Substitutions in a minibinder against Nocardia RskA

The target is the anti-sigma-K factor RskA N-terminal domain-containing protein from Nocardia.

Target sequence: MNERQVDLAHTVALGSIDDEDHHEVQELLDTEDPALRAEFITEIRRTREALATLATASASQPPAALRSRLLAAIAAEQPPVAS

Starting binder, the first template: SDLEEELAKNGKEVLKNADSPEGKEKAEKMIDEFAYLYLKFGGDYEKYKEFMKENSEVIRKYVLKKRDPNHPGVDPEEVKRDFEKVKEKIEKLN

Predicted starting complex, target first:
């Protein structure tokens, strides 16, 4: 994976993708090279882990009410429909 | 709440990769950390995106350092210092 493709993965993970880059991201997701696609997805995932680390230094204990509210929002995004 | 939905999507992805009790506990800790990011940006999705775009280079180098400490374009001491500066910027929010 070249440096531009790494930058695209980073941009996707951070949610700062431009309209022009959206086309290139879609091409990578649709690539016929499964190893390249897997590398791209892995880089996105590792960047998300780094985002969580940014909060660790000072955010050791969020309020319990906020934690519960966010977990409930995650559950609401997962409808109970399992077919 | 656009930022809340984005963080919920990130939380779902992290939980999908949790195959063990230890992995699930780690994933829930990461969700707590995402919740703190939400609070620091006051739920403002545009502010979150702008901040992340502005600091994306530092975050990228941090990820590269963890994968390959000997990468020639990465100075470990500078990367660590710069990442700490990003944490300080977040602490000063809100």

All structures and binding effects described here are computed predictions, not measurements.

1. What is the verdict on L to F at binder position 37 together with F to S at position 83? Prediction: detrimental. The template's L37 touches target A55, and its F83 rests against target T53 and L54. The variant cannot be placed reliably on the target. Crowding at 37 or the missing ring at 83 could be responsible.

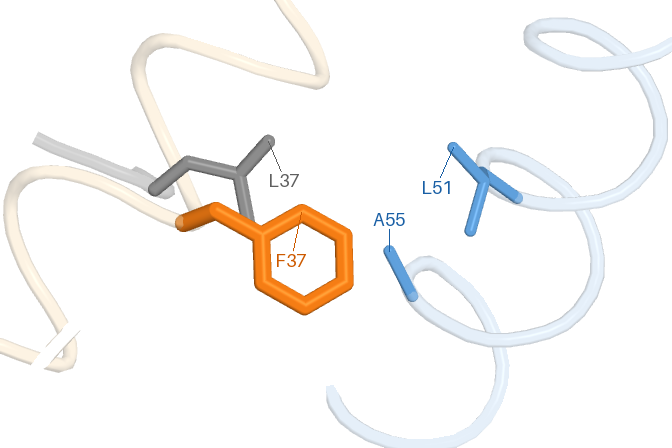
L to F at position 37 near target L51 and A55, with the old side chain gray, the new one orange and target residues blue. The close-ups each come from a single predicted structure, whose polar contacts are dashed; the text follows the consensus of the predictions, so the two can differ.

2. How does a design with E to P at position 33 rank against the template? Prediction: about level, so the template stays. In the binder's second helix, proline keeps the contact with target A52 but gives up A55 and a hydrogen bond to T56. That bond appears to be dispensable.

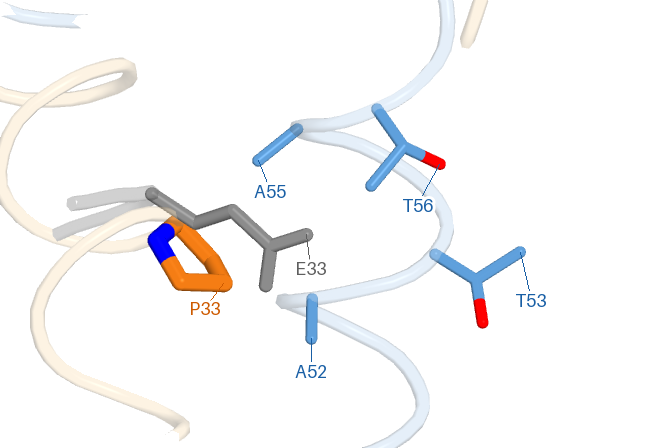
E to P at position 33, beside target A52, A55 and T56.

3. E to K at position 33 with F to Y at position 34 would impair recognition: true? Prediction: not true; recognition improves, and this design becomes the template. Lysine stays against target A52 and A55 without the T56 hydrogen bond. Tyrosine retains the A52 contact and adds a hydrogen bond to the backbone of target R48, presumably through its hydroxyl. Either substitution could supply the gain.

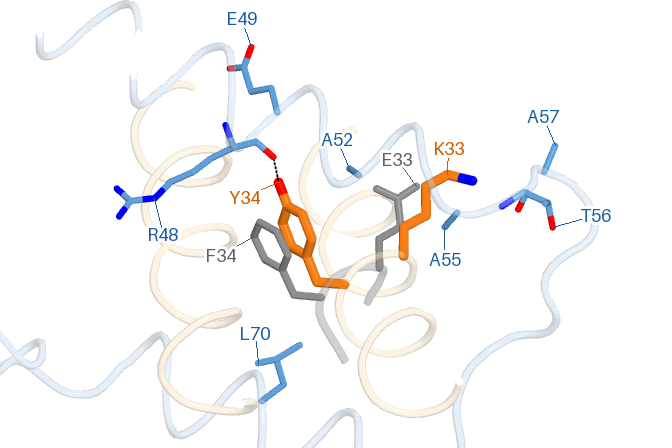
E to K at position 33 and F to Y at position 34, with target R48, A52, A55 and T56.

4. What happens to affinity with R to L at position 60? Prediction: it falls sharply. In the template, this third-helix arginine forms a salt bridge with target E3 and leans on H10. The variant has no dependable modelled pose, suggesting that a shorter, uncharged side chain cannot fill the role.

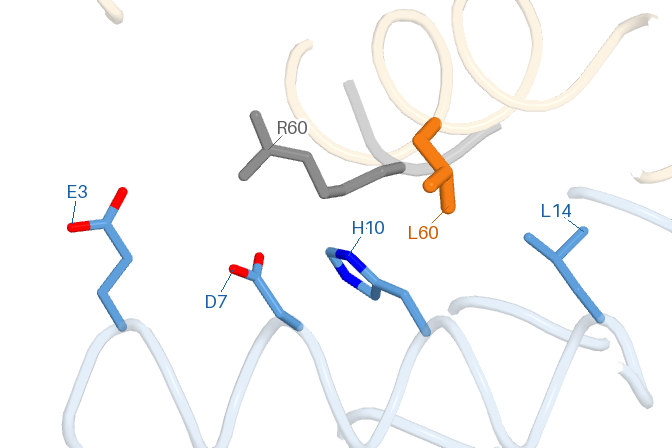
R to L at position 60, near target E3, D7 and H10.

5. Could you say whether N to E at position 10 with K to F at position 12 is likely to hurt the interaction? Prediction: yes, badly. On the binder's first helix, N10 hydrogen-bonds to target R48, while K12 touches target I74 and bonds to the backbone of A76. Disrupting these polar contacts may matter, but the variant's placement is uncertain and neither substitution can be singled out.

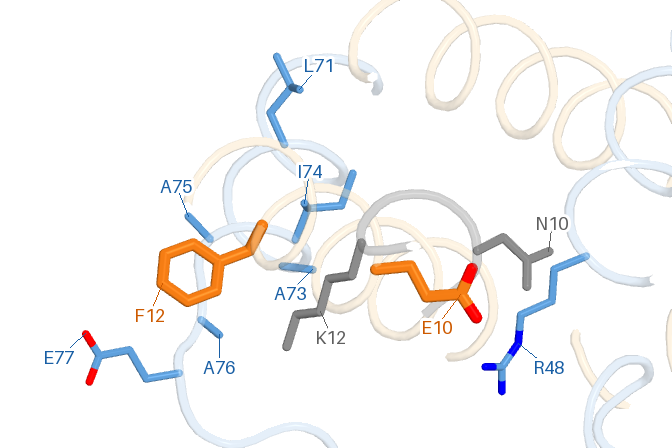
N to E at position 10 and K to F at position 12, laid onto the earlier design's pose near target R48, I74 and A76.

6. With E to D at position 13, would the binder hold on more firmly? Prediction: yes, and this design becomes the template. Glutamate only grazes target R45 and R48, whereas aspartate lies against both and forms a salt bridge with R48. Binder N17 also gains contact with R45. The shorter side chain probably positions the same charge better.

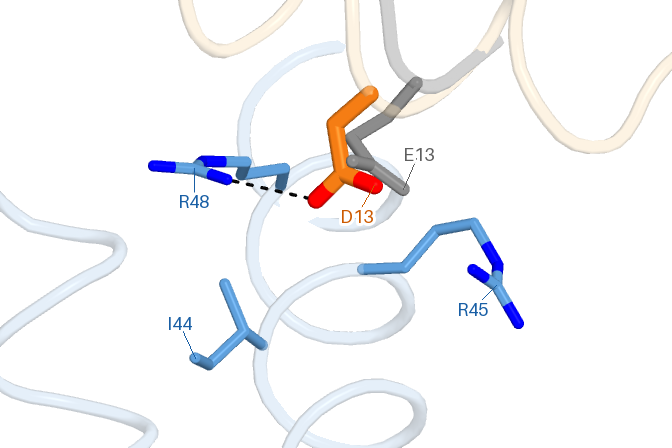
E to D at position 13, beside target R45 and R48.

7. What is the verdict on Y to R at position 45? Prediction: neutral, and the template is unchanged. Both side chains scarcely reach target G15. Some contacts shift elsewhere, but this third-helix position seems too peripheral for the exchange to matter.

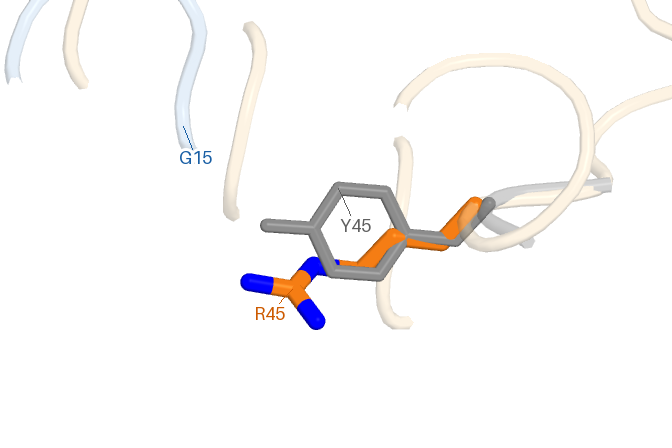
Y to R at position 45, near target G15.

8. Where does K to E at position 33 rank against the template? Prediction: below it. Glutamate keeps the contacts with target A52 and A55 and regains the T56 hydrogen bond, so contacts alone do not explain the loss. This reversal does isolate position 33: in the present background, lysine is preferred despite lacking that bond.

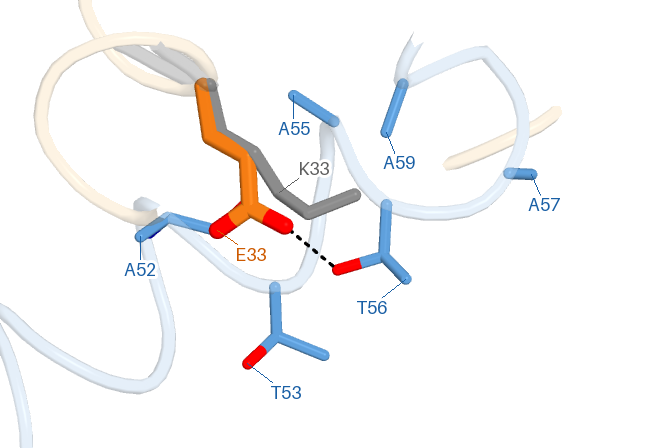
K to E at position 33, with target A52, A55 and T56.

9. Y to L at position 34 with A to L at position 35 would impair recognition: true? Prediction: true, severely. Binder L34 still touches target L51 but loses A52 and the R48 backbone hydrogen bond. Binder L35 reaches target R67 and L70 in addition to P62 and L66. The lost bond, crowding where alanine fitted, or both may be to blame.

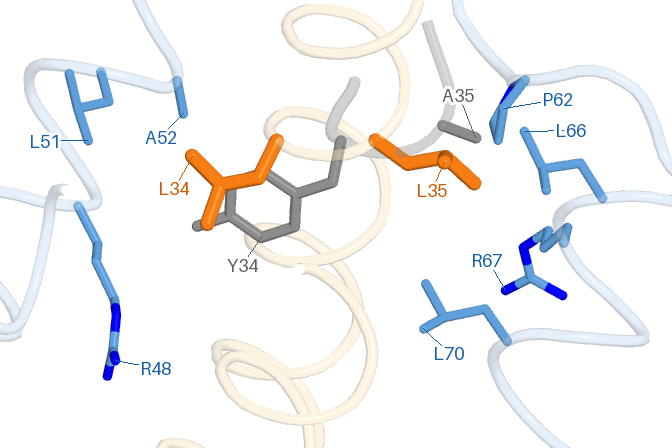
Y to L at position 34 and A to L at position 35, among target R48, L51, A52, P62 and L66.

10. How does affinity respond to L to F at position 37 alone? Prediction: it falls. Leucine touches target A55, and the ring extends to L51 and L54 as well, but binder Y34 loses its own contact with L51. The larger residue may gain its contacts at a neighbour's expense.

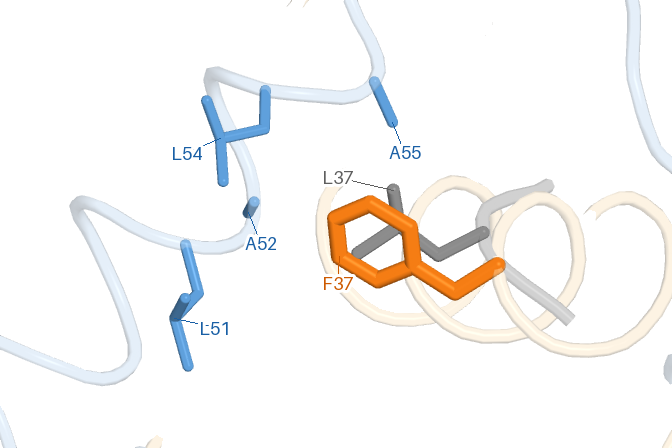
L to F at position 37, with target L51, L54 and A55.

11. Is E to K at position 6 likely to hurt the interaction? Prediction: yes. Glutamate skims the target from V12 to G15, and lysine only brushes G15. The cost may be indirect: although new contacts form elsewhere, binder D13 and N17 lose target R45, and binder L64 loses target H10.

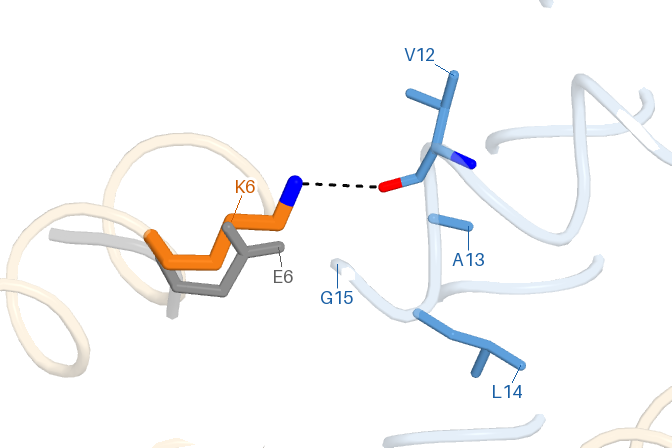
E to K at position 6, near target V12, A13, L14 and G15.

12. Would I to M at position 90 give a firmer hold? Prediction: no, a much weaker one. Both residues meet target L54 from the fourth helix, so that contact does not explain the drop. Flexible methionine may support the interface less well than branched isoleucine, since binder D13, Y34 and L64 each lose a contact, although others appear.

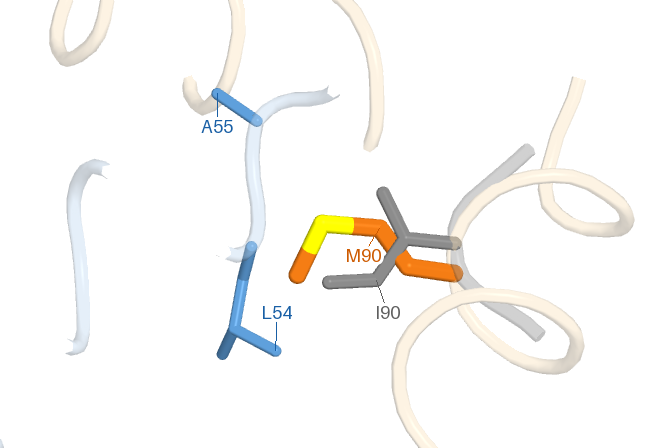
I to M at position 90, beside target L54 and A55.

13. What is the verdict on I to W at position 59? Prediction: strongly detrimental. The template's isoleucine sits against target L14 from the third helix, and with tryptophan no convincing bound arrangement emerges. The double ring is probably too large for this hydrophobic space.

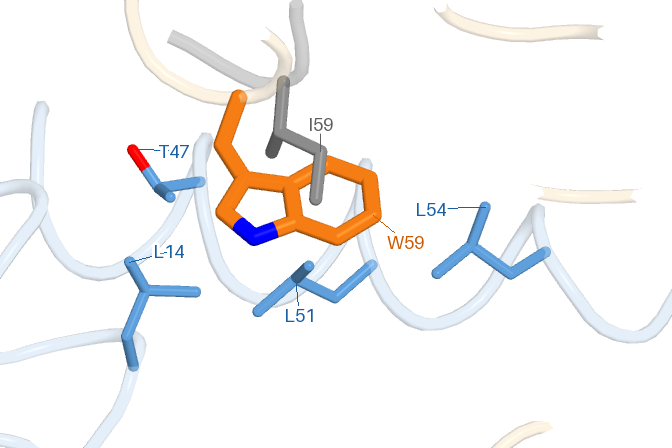
I to W at position 59, among target L14, T47, L51 and L54.

14. How does E to L at position 4 rank against the template? Prediction: far above it, and this design becomes the template. Glutamate forms a salt bridge with target R69. Leucine gives that up but still lies along R69 and also reaches L70 and A73. Covering this nonpolar patch plausibly outweighs an exposed charge pair. Elsewhere, binder E91 gains a hydrogen bond to target T56, and binder R67 is no longer close to the like-charged target R46.

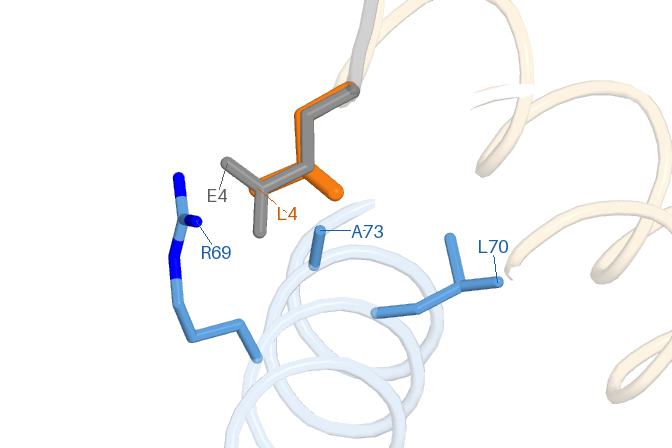
E to L at position 4, with target R69, L70 and A73.

15. S to K at position 56 would impair recognition: true? Prediction: not true; recognition holds about steady, and the template stays. Serine hardly reaches target L14, whereas lysine rests on it, forms a salt bridge with D7 and hydrogen-bonds to T11. These gains may be offset as binder I59 loses target L51 and binder R67 again approaches target R46.

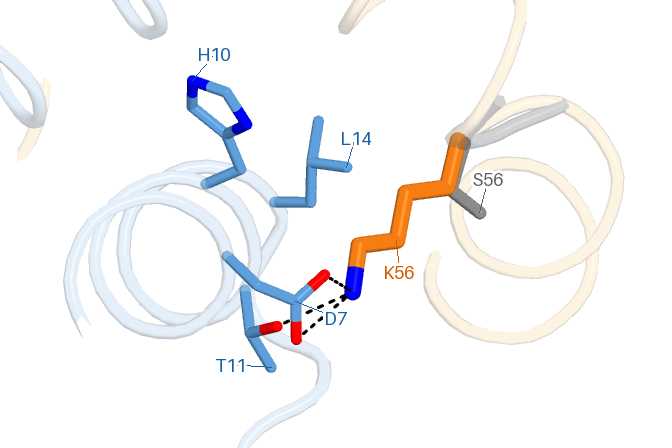
S to K at position 56, near target D7, T11 and L14.

16. What does K to W at position 9 do to affinity? Prediction: it falls. Lysine makes only glancing contact with target R48 and E77, and tryptophan with R48 alone, so the ring finds little to cover. The cause is unclear, though binder K12, I31 and I59 lose contact with target E77, L71 and L51, respectively.

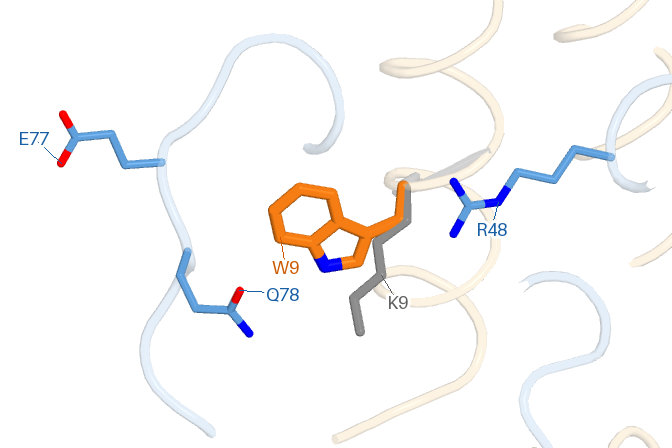
K to W at position 9, near target R48, E77 and Q78.

17. Would you expect L to F at position 4 with L to S at position 39 to hurt the interaction? Prediction: yes, greatly. Phenylalanine keeps leucine's contacts and adds target L66, but serine largely loses target P63 and L66, and binder A8 parts from target A73 and I74. Lost hydrophobic cover at 39 or displacement by the ring at 4 could each contribute.

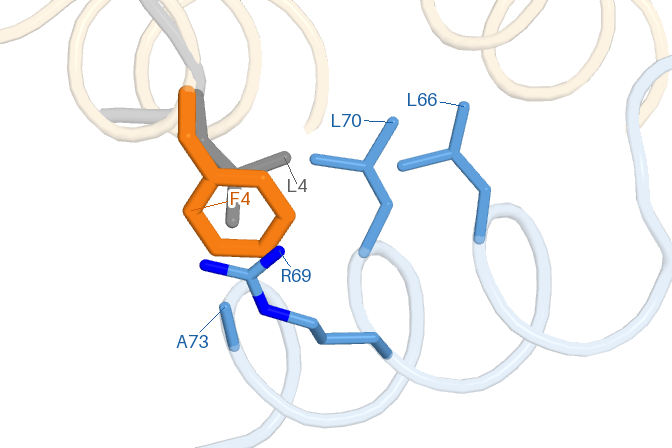
L to F at position 4, with target L66, R69, L70 and A73.

The best design overall is design 14, predicted to bind far better than the start. It carries E to L at position 4, E to D at position 13, E to K at position 33 and F to Y at position 34.

Final sequence: SDLLEELAKNGKDVLKNADSPEGKEKAEKMIDKYAYLYLKFGGDYEKYKEFMKENSEVIRKYVLKKRDPNHPGVDPEEVKRDFEKVKEKIEKLN

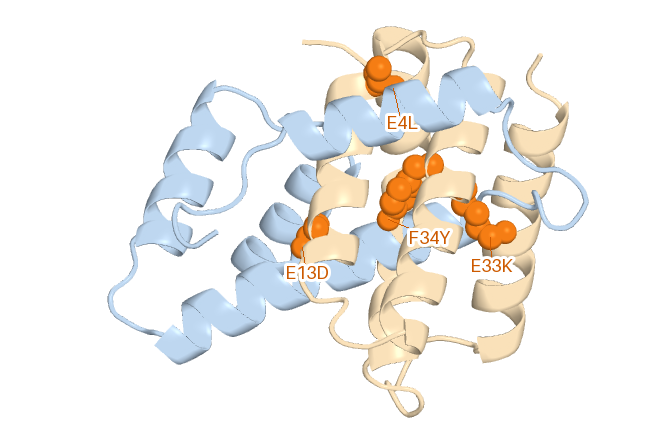
The whole final complex, with the target pale blue, the binder pale orange and side chains that differ from the start as orange spheres.

What, then, does this target want from a binder? The predictions favor hydrophobic side chains of matched size: leucine at binder position 4 against target L70 and A73, leucine at 37 against A55, and isoleucines at 59 and 90 against L14 and L54, respectively. Among charged residues, they favor aspartate at 13 beside target R45 and R48, lysine over glutamate at 33, and arginine at 60 within reach of target E3 or, in the final design, D7. They also support keeping binder N10, K12, Y34 with its backbone hydrogen bond, A35, L39 and F83, although that evidence comes only from paired substitutions.

The predictions disfavor bulky rings at binder positions 9, 37 and 59, methionine at 90, leucine at 60 and lysine at 6. Extra contacts alone are a poor guide, as positions 33, 37 and 56 show, so each new contact is best weighed against what the rest of the interface gives up.